A helical leucine stands out on the target, a helix-turn-helix protein from Enhygromyxa salina: both contacting helices of the starting 76-residue minibinder lean on it. All structures and binding effects here are computed, not measured.

Target sequence: MVGDRQLATPCNVALVPTRPLHELLAWNVRRLSHVRGIPLPTLAATIGITPARLDAIFTGDFDPDLDLLNKIANALGVGVGDILADTKLN

Starting binder: MSPLALFVIVVLRHRGSFPLSPEEIARASTEELIRILEAFAREDGVASEREIRNMRRLFERNAEMLRQLLIELVAQ

Here is the predicted structure of the unmutated complex.
């Protein structure tokens, strides 16, 4: 028998919701890959990494440097700003 | 936190009140842009001085690419 309710913590006004980098990349890169018809394994091959490394970027287990972000954007035919877009609907 | 992640988080958090338009960002000095980003990072309180210094270094080494990225993110 388990029952617990958690009380609300006080609001911390200094906190502004921002998605972490890996979540932005996962959302945008997967979406653009689908829209452009570029399978993720093909994207990984084009930019010179394994599909496992690409997945590690999406899960936050590997932080890409700026050069790698630029390669991803170029392979998708977009700017780096497009793979980092933070839109509420997406 | 990596300096790239800090740059992105700071920009996305503050773009709604960024003190420069995209056109002004295009013509501002690299140092002015760095100082704005450092001030925002310190305001947020989520990064150490070492991490902020590393973000400055990243911007200095990649000034034109990060200026363009800043313009793109602010314009969204």

That leucine is target Leu66, part of a hydrophobic patch with Leu21, Val80 and Leu84, bordered by Asp63 and Asp86. Changes always refer to the binder, and each variant is compared with the parent sequence, the best design so far.

## Position 69

What does Leu69Met do? Predicted affinity decreases. The binder's helix 4 leucine rests against target Val80 and Leu84, whereas the methionine variant has no reliable placement. A branched, less flexible side chain may fit better here.

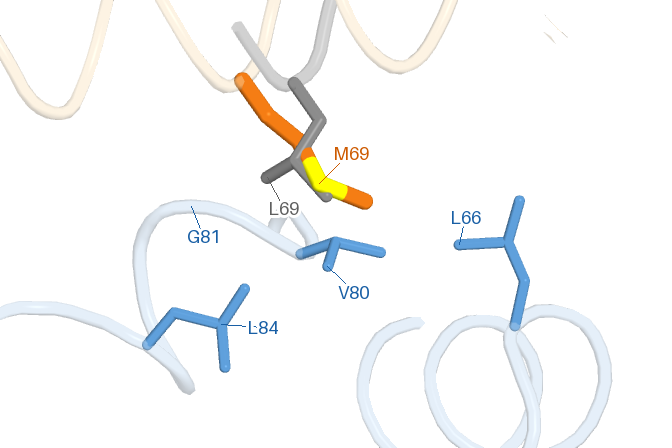
Leu69Met near target Val80 and Leu84, with the old side chain gray, the new one orange and target residues blue. In every panel, a dashed line is a polar contact in that particular model; only those that persist from model to model count as bonds in the text.

## Positions 8 and 72

How does Val8Ala + Glu72Tyr fare? Predicted affinity decreases sharply. In the parent sequence, helix 1's Val8 contacts target Leu21, and helix 4's Glu72 hydrogen-bonds to the target Gly81 backbone. The variant's binding mode is uncertain, and either change could be responsible.

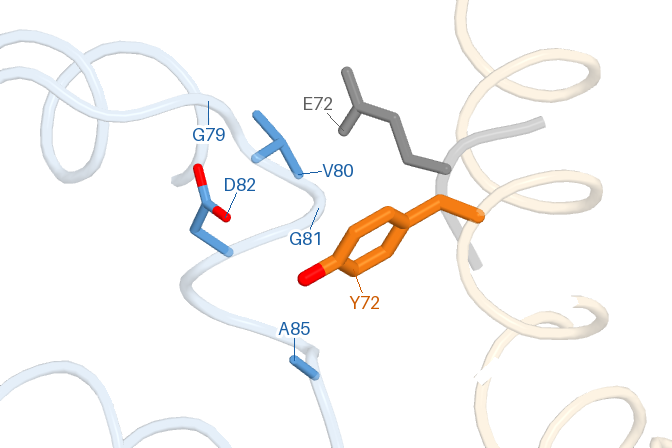
Glu72Tyr near target Val80, Gly81 and Asp82.

## Positions 12, 66 and 69

What follows from Leu12Phe + Leu66Ile + Leu69Glu? It is expected to hurt badly. These binder leucines meet target Asp86, Leu66 and the Val80/Leu84 pair, respectively. No dependable complex emerges; placing a charge against that hydrophobic pair is one plausible cost.

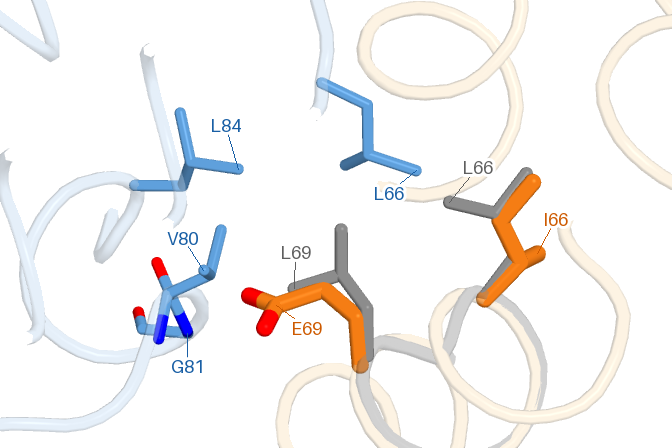
Leu69Glu and Leu66Ile, overlaid on the parent's pose, near target Leu66, Val80 and Leu84.

## Positions 15 and 76

And Arg15Tyr + Gln76Ile? Predicted affinity decreases steeply. Of these binder loop residues, Arg15 grazes target Asp86, while Gln76 bonds to the target Gly81 backbone and touches Ala85. Isoleucine's side chain cannot hydrogen-bond, though the variant's uncertain position leaves the cause open.

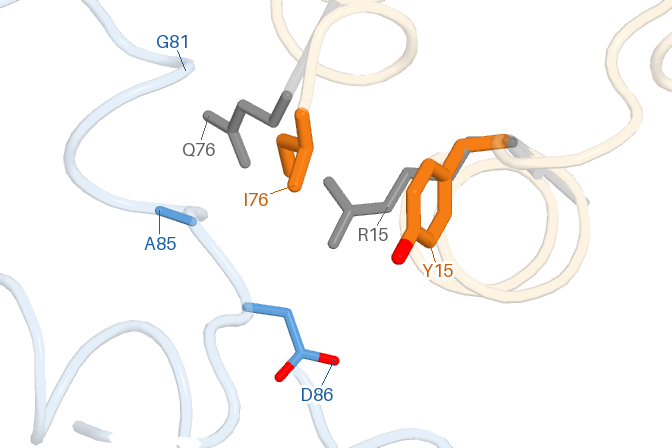
Gln76Ile and Arg15Tyr, overlaid on the parent's pose, near target Gly81, Ala85 and Asp86.

## Position 9

What comes of Ile9Arg? Predicted affinity increases greatly, making this the parent sequence. Isoleucine on helix 1 lies against target Thr18, while arginine only brushes it. The contacts do not explain the gain; a charged residue may suit this edge better.

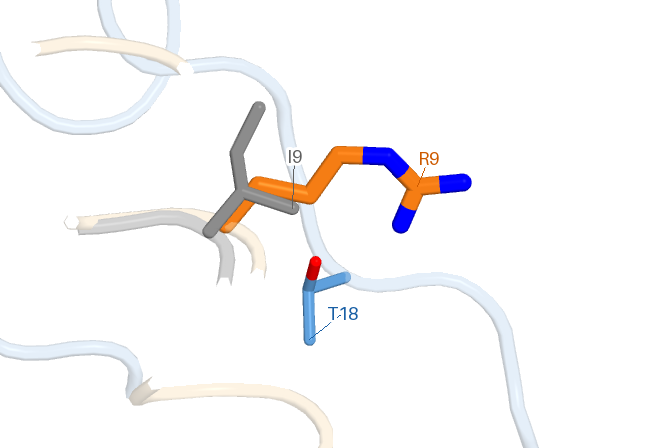
Ile9Arg beside target Thr18.

## Positions 8 and 13

How about Val8Phe + Arg13Trp? The pair is expected to hurt considerably. Binder Val8 now sits against target Leu21 and Leu84, and Arg13 against Thr18. The aromatic rings may crowd the interface, but the model cannot place the variant reliably.

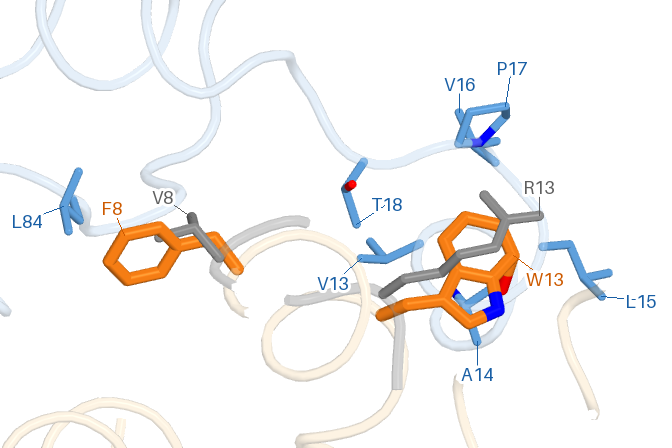
Arg13Trp and Val8Phe near target Ala14, Thr18 and Leu84.

## Positions 12 and 76

What does Leu12Ile + Gln76Trp bring? A large decrease in predicted affinity. Binder Ile12 settles on target Asp86, where leucine made only light contact, and Trp76 meets Ala85. Glutamine's bond to target Gly81 disappears, perhaps outweighing new contacts from binder Ser2 and Leu4.

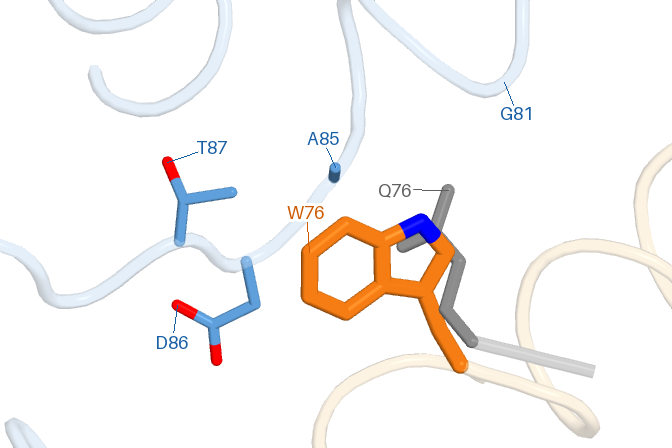
Gln76Trp near target Gly81, Ala85 and Asp86.

## Positions 8 and 66

Where does Val8Ile + Leu66Lys lead? Predicted affinity decreases markedly, and the binding mode becomes unclear. Isoleucine adds bulk where valine meets target Leu21 and Leu84, while lysine brings charge to helix 4's contact with target Leu66. Either might disturb the packing.

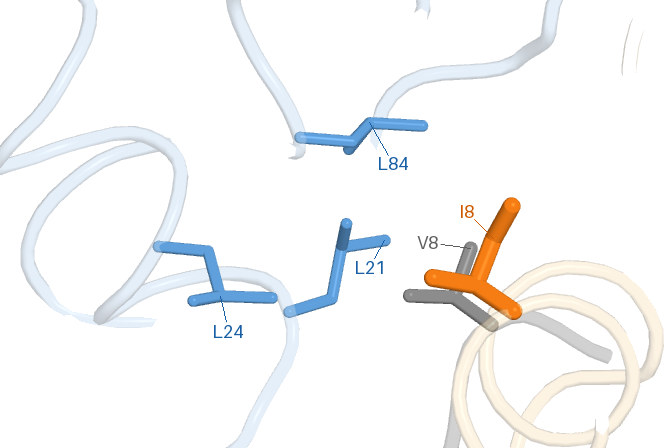
Val8Ile near target Leu21, Leu24 and Leu84.

## Positions 8, 9 and 65

What about Val8Tyr + Arg9Pro + Met65Leu? This is expected to hurt severely. The original residues face target Leu21 and Leu84, Thr18, and Leu66 and Asn70, respectively. The variant has no trustworthy placement; tyrosine may be too large, and proline could disrupt helix 1.

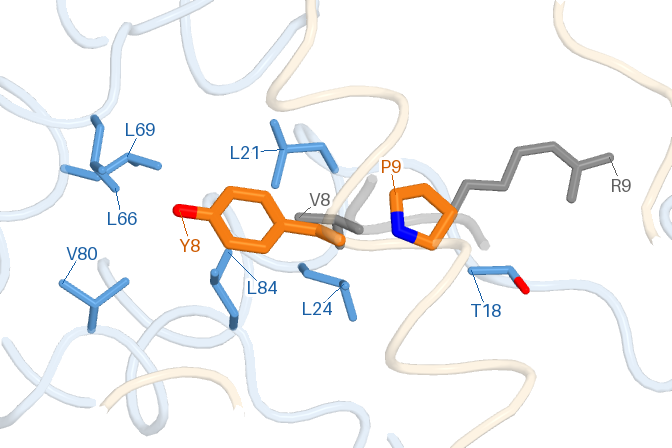
Val8Tyr and Arg9Pro near target Thr18, Leu21 and Leu84.

## Positions 62 and 72

How does Asn62Glu + Glu72Leu compare? Predicted affinity decreases substantially, with no clear docking position. Glutamate adds charge where binder Asn62 touches target Leu66, and leucine removes the polar group at a position that bonded to target Gly81. Both are possible costs.

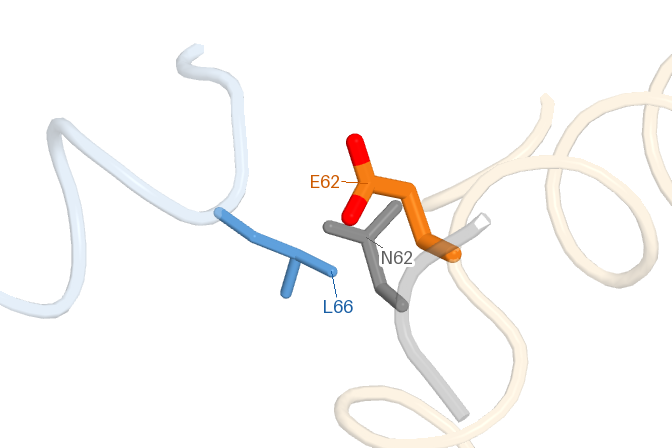
Asn62Glu beside target Leu66.

## Positions 12, 15 and 66

What happens with Leu12Phe + Arg15Gln + Leu66Val? Predicted affinity decreases strongly. Binder Phe12 lies more fully against target Leu24, Leu84, Ala85 and Asp86 than leucine did. However, Gln15 loses arginine's bond to the target Asp86 backbone, and Val66 scarcely reaches target Leu66. Extra packing apparently cannot compensate.

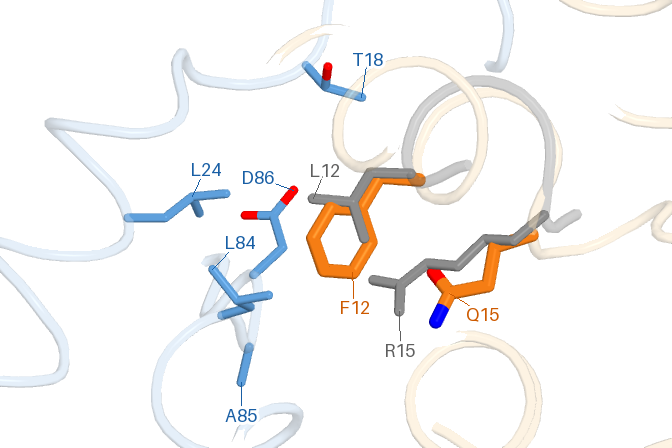
Leu12Phe and Arg15Gln near target Leu24, Leu84 and Asp86.

## Positions 5, 12 and 58

What is the effect of Ala5Arg + Leu12Lys + Leu58Trp? It is expected to help, and becomes the parent sequence. Binder Arg5 keeps alanine's contact with target Leu21 and adds a salt bridge to Asp63. Lys12 replaces light contacts with a salt bridge to target Asp86 and a hydrogen bond to the Leu84 backbone. Binder Arg15 also pairs with Asp86, and helix 4's Trp58 reaches target Leu66, which leucine did not. Charge complementarity probably contributes, but no single change can claim the gain.

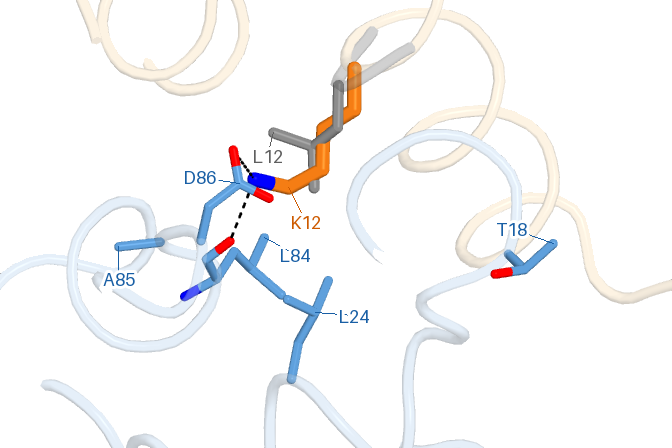
Leu12Lys near target Leu24, Leu84 and Asp86.

## Positions 5, 13 and 76

What results from Arg5Lys + Arg13Glu + Gln76Arg? Predicted affinity decreases sharply. Binder Lys5 retains the salt bridge to target Asp63, Glu13 gains a hydrogen bond to Thr18, and Arg76 pairs with Asp82. Losing binder Gln76's bond to Gly81 and Ser2's bond to Asp63 may matter more.

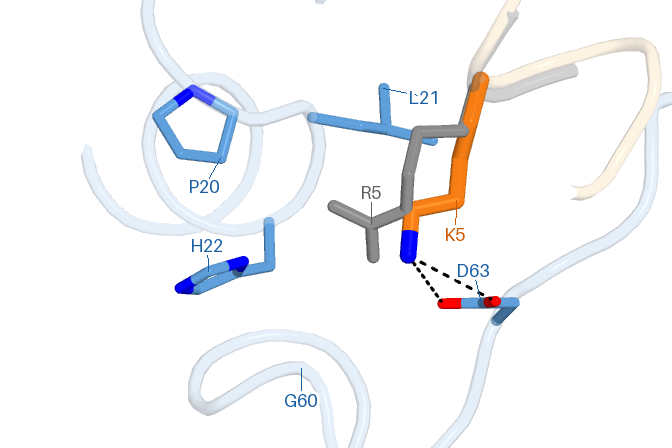
Arg5Lys near target Leu21 and Asp63.

## Positions 64 and 65

How does Glu64Pro + Met65Gln turn out? Predicted affinity increases, and both changes enter the parent sequence. Binder Gln65 preserves methionine's contact with target Leu66 and adds a hydrogen bond to Asn70, a natural amide partner. Position 64 has no lasting target contact either way, though proline could act through helix 4's shape. Binder Trp58 loosens from target Leu66.

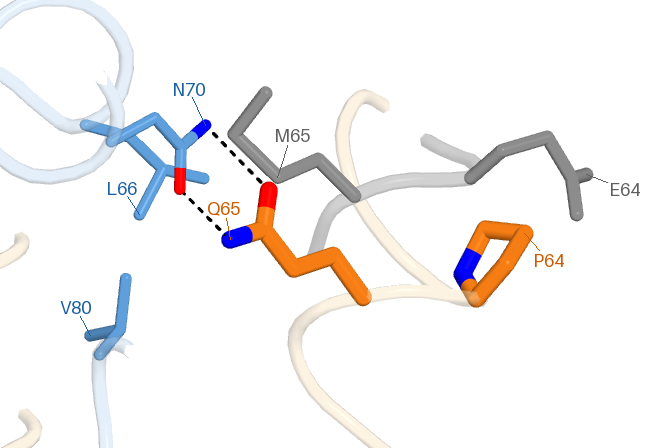
Met65Gln and Glu64Pro near target Leu66 and Asn70.

## Positions 13, 58 and 65

And Arg13Ile + Trp58Leu + Gln65Asp? The combination is expected to hurt. Binder Asp65 keeps glutamine's contacts with target Leu66 and Asn70, Ile13 skims Thr18 much as arginine did, and Leu58 loses tryptophan's faint touch on Leu66. Binder Ser2 and Leu4 also lose some packing, so the cause remains unresolved.

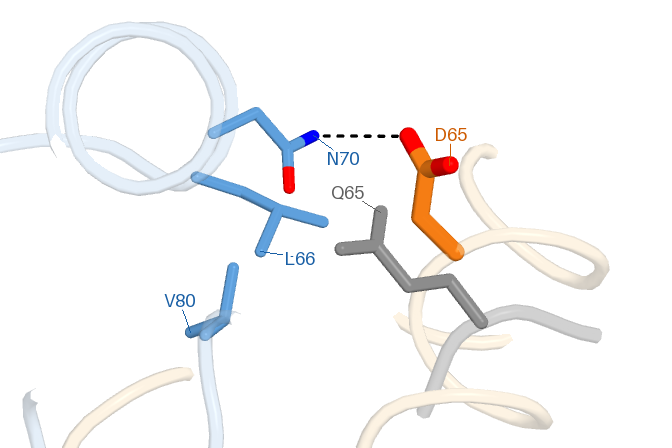
Gln65Asp near target Leu66 and Asn70.

## Position 58

What does Trp58Ser do? Predicted affinity decreases greatly. Tryptophan only grazes target Leu66, and serine makes no lasting contact. That small difference hardly explains the result; the large ring may support the binder's own fold.

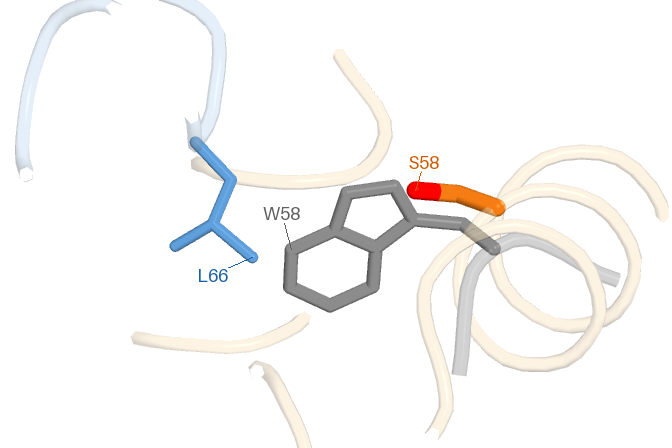
Trp58Ser near target Leu66.

## Positions 4, 12 and 69

What follows from Leu4Val + Lys12Arg + Leu69Phe? It is expected to hurt badly. Binder Leu4 nestles against target Leu21, Pro64 and Leu69, Lys12 bonds to Asp86 and Leu84, and binder Leu69 covers Val80 and Leu84. Resizing all three may spoil the fit, although the variant's placement is uncertain.

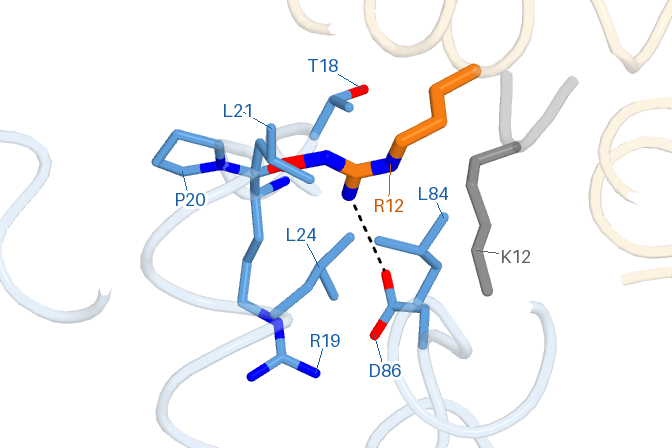
Lys12Arg near target Thr18, Leu84 and Asp86.

## What the target wants

The best design carries Ala5Arg + Ile9Arg + Leu12Lys + Leu58Trp + Glu64Pro + Met65Gln. Its interface is confidently modelled, and its predicted affinity is far above the start.

Final binder: MSPLRLFVRVVKRHRGSFPLSPEEIARASTEELIRILEAFAREDGVASEREIRNMRRWFERNAPQLRQLLIELVAQ

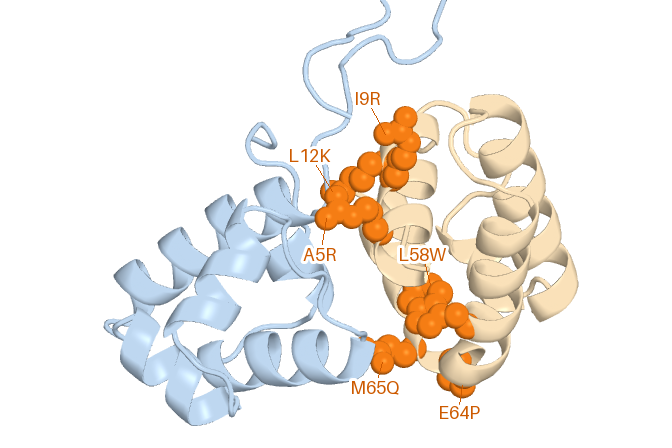
The final complex, target pale blue and binder pale orange, with side chains that differ from the start as orange spheres.

The predictions favor an aliphatic center: binder Leu4, Val8, Leu66 and Leu69 against target Leu21, Leu84, Leu66 and Val80. Around it, they favor positive side chains, with binder Arg5 facing target Asp63, and Lys12 and Arg15 facing Asp86. Polar residues complete the rim: binder Ser2 bonds to target Asp63, Gln65 to Asn70, and Gln76 to the Gly81 backbone. Arg9 and Trp58 are also preferred, despite little direct contact.

The predictions argue against methionine at binder position 69 and serine at 58. More tentatively, since these changes come only in combinations, avoid resizing Val8, putting charge in the hydrophobic center, or replacing Gln76.